Biochemist: A phenylalanine on one of the target's strands meets both a helix and a strand of the binder. The target is a DUF2922 domain-containing protein from Lacticaseibacillus, and the binder is a 91-residue minibinder.

Target: MNNYVISLVYTNGANVKNTFRISGLTKEITEINALQALQQLPEIGGFVDATGEALFVNPIEADVTQTIKTIYKL

Starting binder: MIKFNPLALLKLLEFFPGLFTGPVEITITSPDDKDQKDINFKIPDEDGKYIKWRQTETYTEDGVEKTVTRWYKAEKSKVEKGEYELLKEEN

Computed backbone of the complex, before any changes:
Amino acid sequence: MNNYVISLVYTNGANVKNTFRISGLTKEITEINALQALQQLPEIGGFVDATGEALFVNPIEADVTQTIKTIYKL
Amino acid sequence: MIKFNPLALLKLLEFFPGLFTGPVEITITSPDDKDQKDINFKIPDEDGKYIKWRQTETYTEDGVEKTVTRWYKAEKSKVEKGEYELLKEEN
């Protein structure tokens, strides 16, 4: 059973680090898809803090983690 | 408190075609932020017109950590207008 998590890491306009994490993904995340998502989240917009300031301004990295569970039975 | 437009999430999911066959959890984290948002999308729902999600917020009030969970529903055609309905709230 494969389980994937992607973390899109940014800073806001004040250089504060914010991470947008998606879990529950069951299929492989390609480099192209990860980088497109990283690049496009700021353009899509719509994520702000309590003061109305955008959370995801400067893209830093996209981190993909795969969890592999292997079951051995007697 | 973090605010988001559900249309923004739908647009982001377009970059992951075929990856979302069920509920998806989204978490937003910052170094000094105690808030965590869980968002579950099931698309389509039973009649195919609605998106449902939940949002869990953890915050500190007077030194006490508190958690509130809210469930929402929005008609797909009205999401970009920011129109949605609060179904349920739990503390």

How do they fit together?

Structural biologist: Every structure and outcome here is computed, and none is measured. That phenylalanine is target F20. The binder's first strand pairs with target T19, R21 and S23, its first helix lies against target A37, Q40, L41 and I44, and its N-terminal loop runs along target G46 to A50.

Biochemist: The first mutant is A8→V + L12→I + F16→Y. What do those residues touch?

Structural biologist: In the binder's helix, A8 touches target F47, and L12 touches target F20, A37, L41 and I44. F16, just beyond, meets target N33 and A37. The mutant ranks level with the start and is not kept. V8 adds target I44 and G46, while I12 retains only target F20 and Y16 only A37, so gains and losses may cancel.

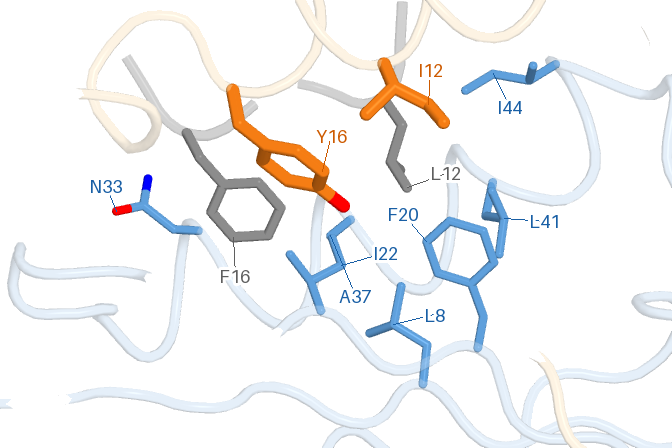
F16→Y and L12→I near target F20, A37 and L41, with old side chains gray, new ones orange and target residues blue. In every panel, a dashed line is a polar contact in that particular model; the text follows the consensus of the predictions, so the two can differ.

Biochemist: And A8→M + L19→K + T29→S? Besides A8's contact, loop residue L19 rests on target K27, and T29 pairs with target T19.

Structural biologist: Again the ranking is essentially unchanged, and the start stays. K19 hydrogen-bonds to target T26 and E28, and S29 keeps the pairing. But M8 trades target F47 for I44, G45 and G46, and binder N5 loses its backbone bond, perhaps offsetting the gains.

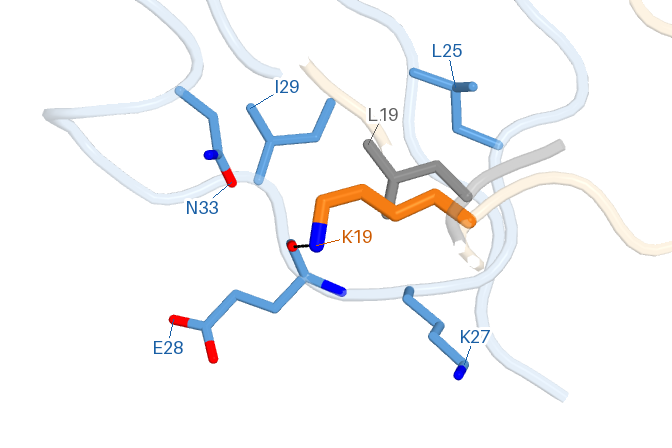
L19→K beside target K27 and E28.

Biochemist: What about L7→A + L12→I + E25→L? L7 has no steady target contact, L12 sits in the hydrophobic patch, and E25 pairs with target S23.

Structural biologist: This outperforms the start in silico and becomes the current lead. I12 keeps leucine's partners, L25 keeps the pairing, and A7 stays clear. Binder L9 now reaches target F20, and binder F16 reaches I22. Leucine generally suits a strand better than glutamate, which may help, but no single change can be credited here.

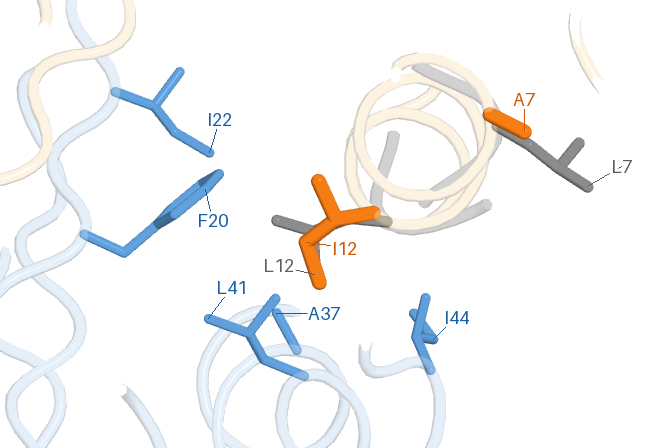
L12→I and L7→A, with target F20, L41 and I44.

Biochemist: I2→V + P23→A? Both are in binder loops, I2 against target L55 and P23 just grazing target G24.

Structural biologist: It ranks worse than the current lead. V2 still meets L55, and A23 has no steady contact. A shorter side chain or the loss of proline's rigidity could be responsible.

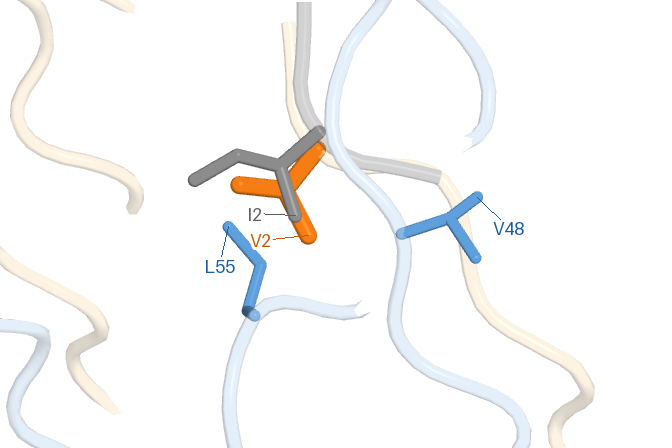
I2→V near target V48 and L55.

Biochemist: How about F4→W + G18→K + F20→L, all in loops? F4 lies on target F47, G18 brushes target K27, and binder F20 contacts target L25.

Structural biologist: That underperforms in silico. W4 keeps F47 and K18 remains peripheral, but L20 hardly reaches target L25, and binder L19 loses a hydrogen bond to target T26. Removing the ring may loosen this loop.

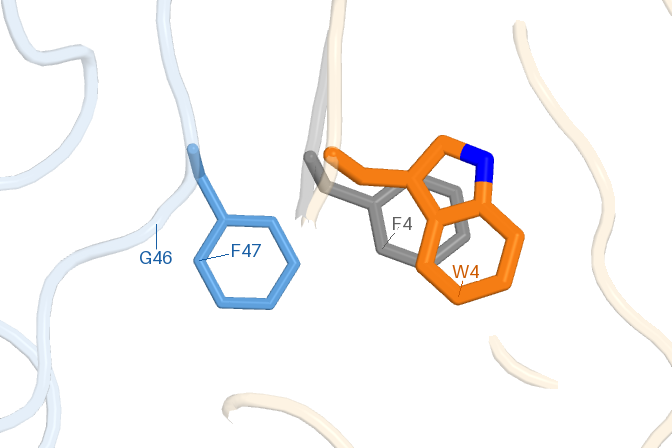
F4→W beside target G46 and F47.

Biochemist: Take F16→G + I28→N. F16 now touches target I6, I22, I29 and A37, and strand residue I28 touches target F20, F47 and F56.

Structural biologist: The mutant ranks worse, and the binder shifts position. G16 makes no steady contact, while N28 swaps the aromatic cluster for a hydrogen bond to target N18. That bond probably cannot repay the hydrophobic packing lost at both positions.

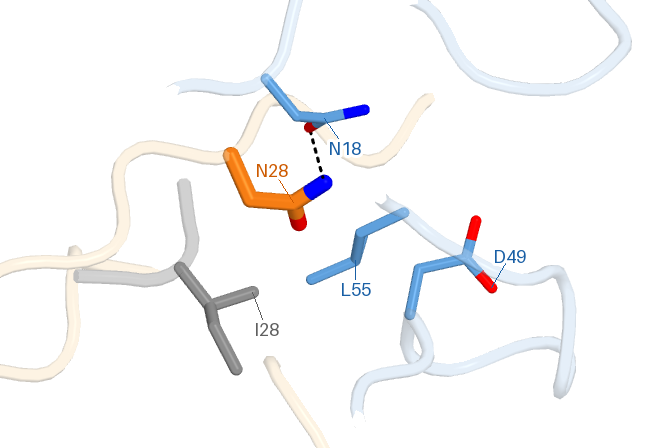
I28→N near target N18, D49 and L55, with the old binder laid onto the new pose.

Biochemist: And V24→L alone? That strand valine only skims target I22 and S23.

Structural biologist: It outperforms the current lead in silico and replaces it. L24 settles against target I22 and G24, so its extra length seems to close a gap. The helix contacts adjust too: binder I12 gains target F47 while losing A37 and L41.

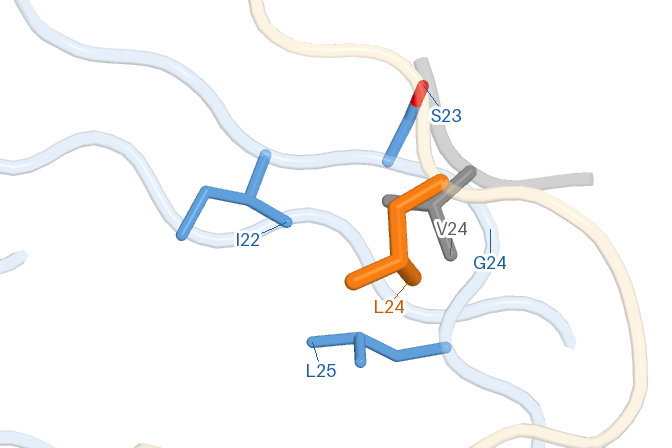
V24→L beside target I22, S23 and G24.

Biochemist: What does L19→F do? L19 hydrogen-bonds to target T26 through its backbone and leans on K27.

Structural biologist: It ranks worse. F19 keeps those contacts and adds target I29, but binder F15 and F16 lose their contacts with target N33, and binder F20 leaves target L25. The ring may gain its contact by displacing its neighbours.

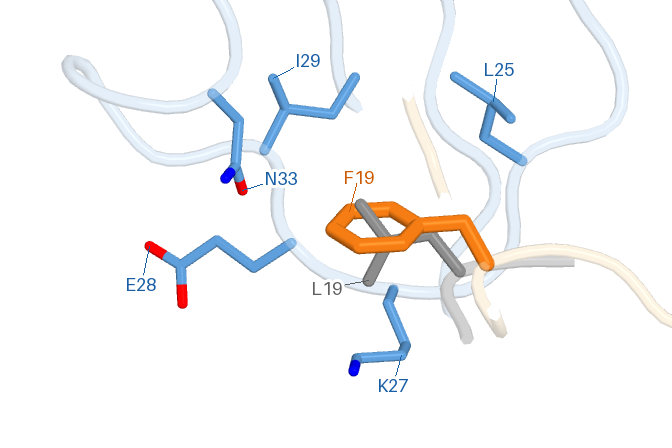
L19→F near target K27, I29 and N33.

Biochemist: And I28→T, at the position facing target F20, F47 and F56?

Structural biologist: It underperforms by a wide margin in silico, and the binder can no longer be placed reliably. Threonine is branched like isoleucine but smaller, and carries a hydroxyl. Three phenylalanines presumably need a fuller, nonpolar partner.

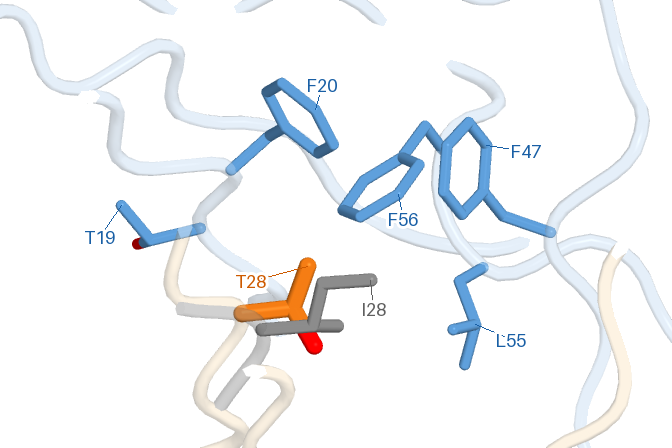
I28→T with target F20, F47 and F56.

Biochemist: What about L24→W, where leucine meets target I22 and G24?

Structural biologist: That ranks worse. W24 loses both contacts and only grazes target S23. With valine apparently too short and tryptophan too bulky, the space seems to suit a medium-sized side chain.

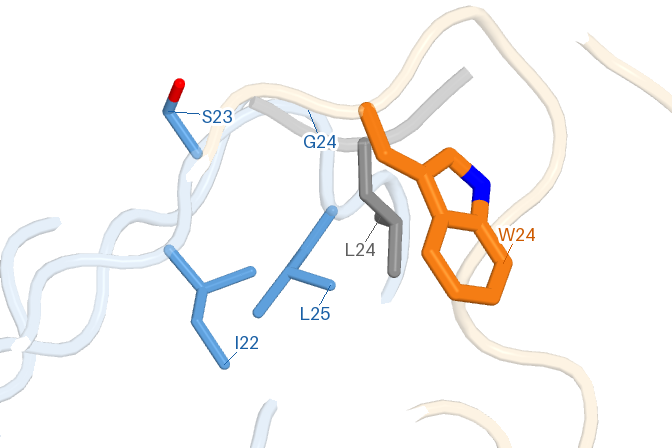
L24→W beside target I22, S23 and G24.

Biochemist: I2→V + N5→L + L19→F? I2 touches target L55, N5 bonds to target G46 backbone to backbone, and L19 sits by T26 and K27.

Structural biologist: This ranks far worse. V2 keeps L55, L5 keeps its bond and nestles against G46, and F19 again reaches target I29. However, binder I12 loses target F47, and binder F15 loses N33 and A37. L19→F is unfavourable alone and probably contributes, but the other changes' shares are unclear.

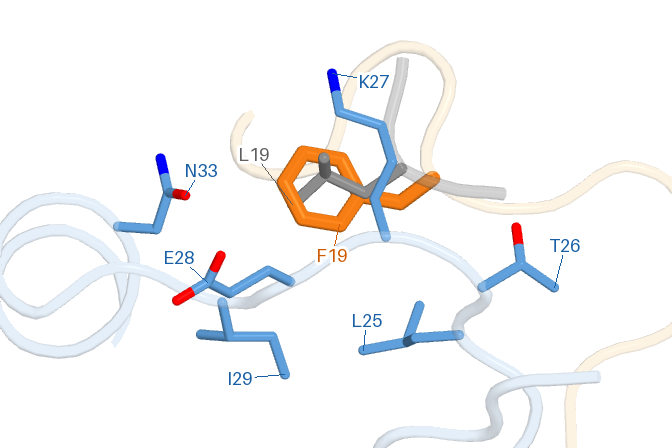
L19→F with target T26, K27 and I29.

Biochemist: And M1→F + L25→Y? The old residues make backbone bonds, M1 with target A50 and binder L25 with target S23.

Structural biologist: The pair underperforms in silico. Both bonds survive, and neither ring finds a new target partner. The contacts do not explain the drop.

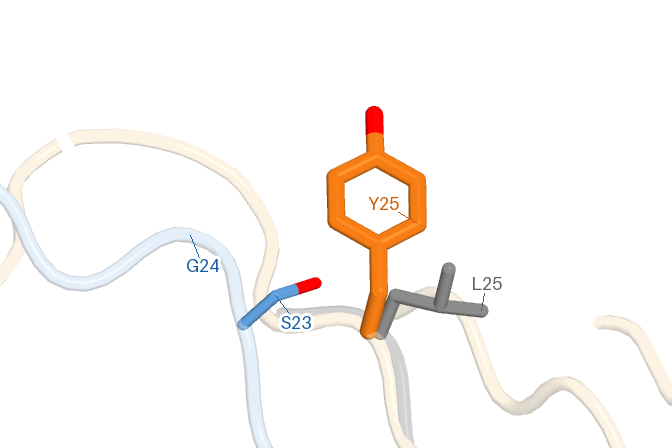
L25→Y beside target S23 and G24.

Biochemist: How does K3→R + I12→T + D32→E fare? K3 pairs with target V48, I12 touches target F20, I44 and F47, and loop residue D32 touches target V16.

Structural biologist: It ranks far worse. R3 adds packing against V48 and E32 keeps V16, but T12 loses I44. A hydroxyl in that hydrophobic patch is the likeliest cause, although it is not isolated.

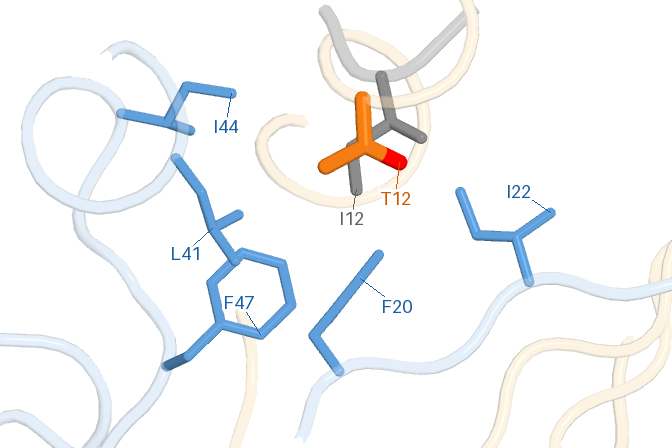
I12→T among target F20, I44 and F47.

Biochemist: F15→L + P31→D? Helix residue F15 touches target A37, Q40 and L41, with a backbone bond to N33. Loop residue P31 rests on target K17.

Structural biologist: This outperforms the current lead in silico, and both changes carry forward. L15 keeps the bond and exchanges target L41 for I44. D31 adds a backbone hydrogen bond with K17, extending the strand pairing. Proline lacks an amide hydrogen, so replacing it may allow that bond, though either change could drive the gain.

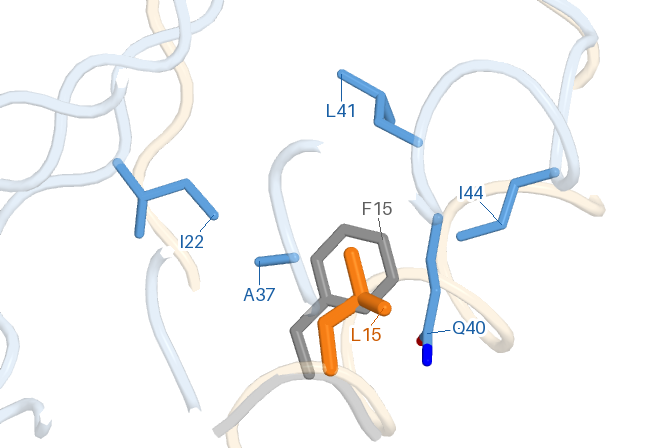
F15→L against target A37, Q40 and I44.

Biochemist: What about L25→E + S30→D in the binder's strand? L25 both pairs with and lies against target S23, and S30 hydrogen-bonds to target N18.

Structural biologist: They rank worse together. E25 keeps its contacts, but D30 loses the bond to N18, and binder L24 leaves target I22. D30 also sits near target D49, where like charges may repel.

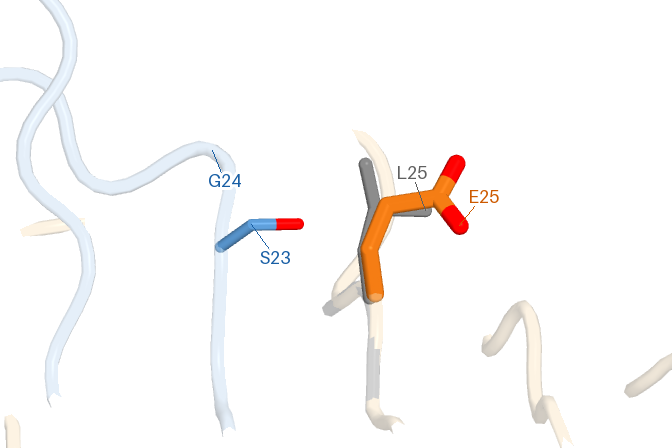
L25→E near target S23 and G24.

Biochemist: And P23→E + L25→E + R70→E? Only L25 steadily touches the target, at S23; R70 is on the binder's fourth strand.

Structural biologist: The mutant underperforms in silico. E25 keeps the backbone pairing but loses the packing, and E23 and E70 find no target partner. The added negative charge may disturb the binder itself.

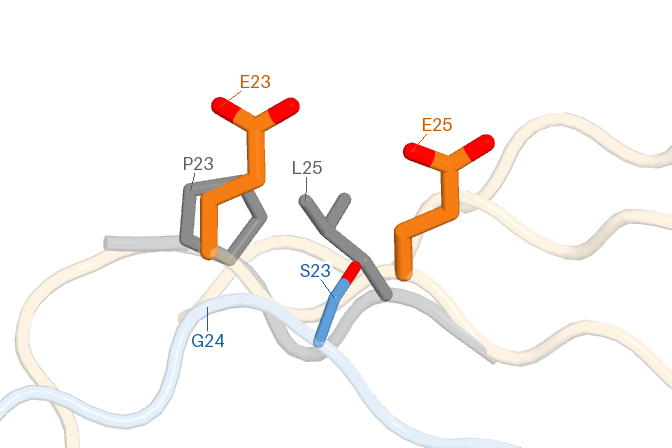
L25→E and P23→E near target S23 and G24.

Biochemist: L25→E + I28→T + S30→D? The old residues meet target S23, the phenylalanine cluster and N18, respectively.

Structural biologist: It ranks far worse, with no dependable binding arrangement predicted. I28→T does that alone, so it could account for the result.

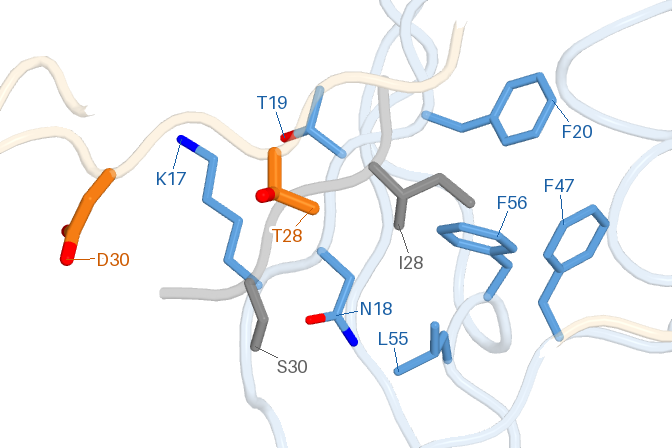
I28→T and S30→D near target N18, F20 and F47, with the mutant laid onto the earlier design's pose.

Biochemist: What does L25→E do by itself, replacing the leucine against target S23?

Structural biologist: It underperforms heavily in silico. The backbone bond remains, but packing against S23 goes, binder A8 loses target F47, and binder L19 loses K27. Leucine may steady the strand better, which also suggests E25→L helped earlier. The contacts do not explain why two mutants combining L25→E with other changes suffer less.

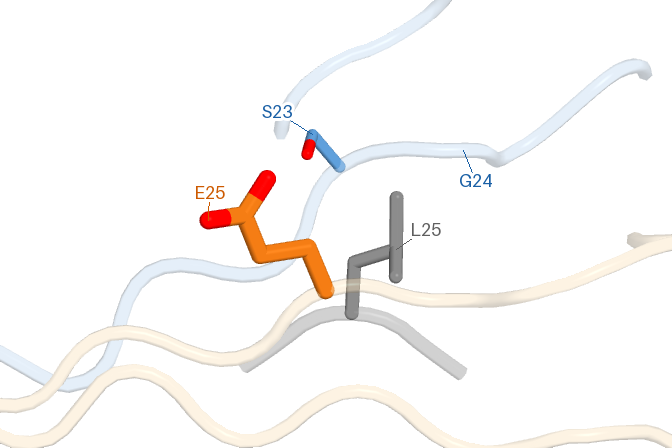
L25→E alone, beside target S23 and G24.

Biochemist: And K3→L + G18→S + I28→G? K3 pairs with target V48, G18 brushes K27, and I28 faces the phenylalanines.

Structural biologist: This ranks far worse, and the binder's placement becomes uncertain. Glycine would leave the aromatic cluster uncovered, consistent with the other substitutions at binder position 28, though the accompanying changes may contribute.

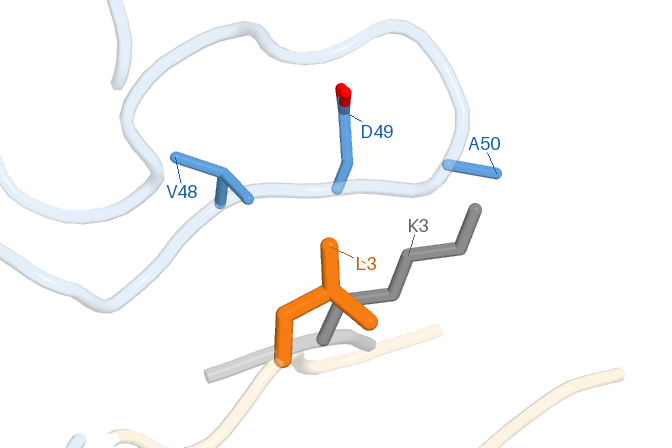
K3→L beside target V48, D49 and A50.

Biochemist: Which design comes out best overall?

Structural biologist: The one carrying L7→A + L12→I + F15→L + V24→L + E25→L + P31→D. It ranks far better than the start, and its interface is predicted with confidence.

Final binder: MIKFNPAALLKILELFPGLFTGPLLITITSDDDKDQKDINFKIPDEDGKYIKWRQTETYTEDGVEKTVTRWYKAEKSKVEKGEYELLKEEN

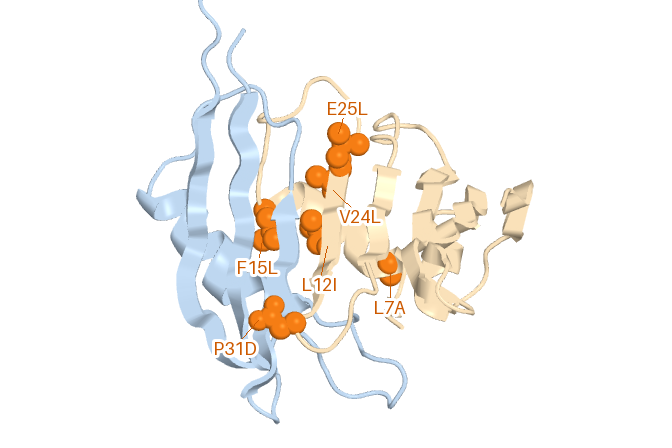
The whole final complex, with the target pale blue, the binder pale orange and side chains that differ from the start as orange spheres.

Biochemist: So what does this target want from a binder?

Structural biologist: The predictions favor backbone pairing on either side of a hydrophobic centre. Binder positions 1, 3 and 5 bond to target A50, V48 and G46, while 25, 27, 29 and 31 pair with target S23, R21, T19 and K17. Between them, binder I28 covers target F20, F47 and F56, and binder I12 meets target F20, L41 and F47.

The clearest side-chain preferences in the binder are isoleucine at 28 and leucine at 19, 24 and 25. Leucine at 15 and aspartate at 31 are favored as a pair. With less certainty, the predictions support keeping binder F16 and F20 for hydrophobic contact and S30 for its bond to target N18. They argue against small or polar residues at binder 28 and probably 12, glutamate at 25, and large rings at 19 or 24.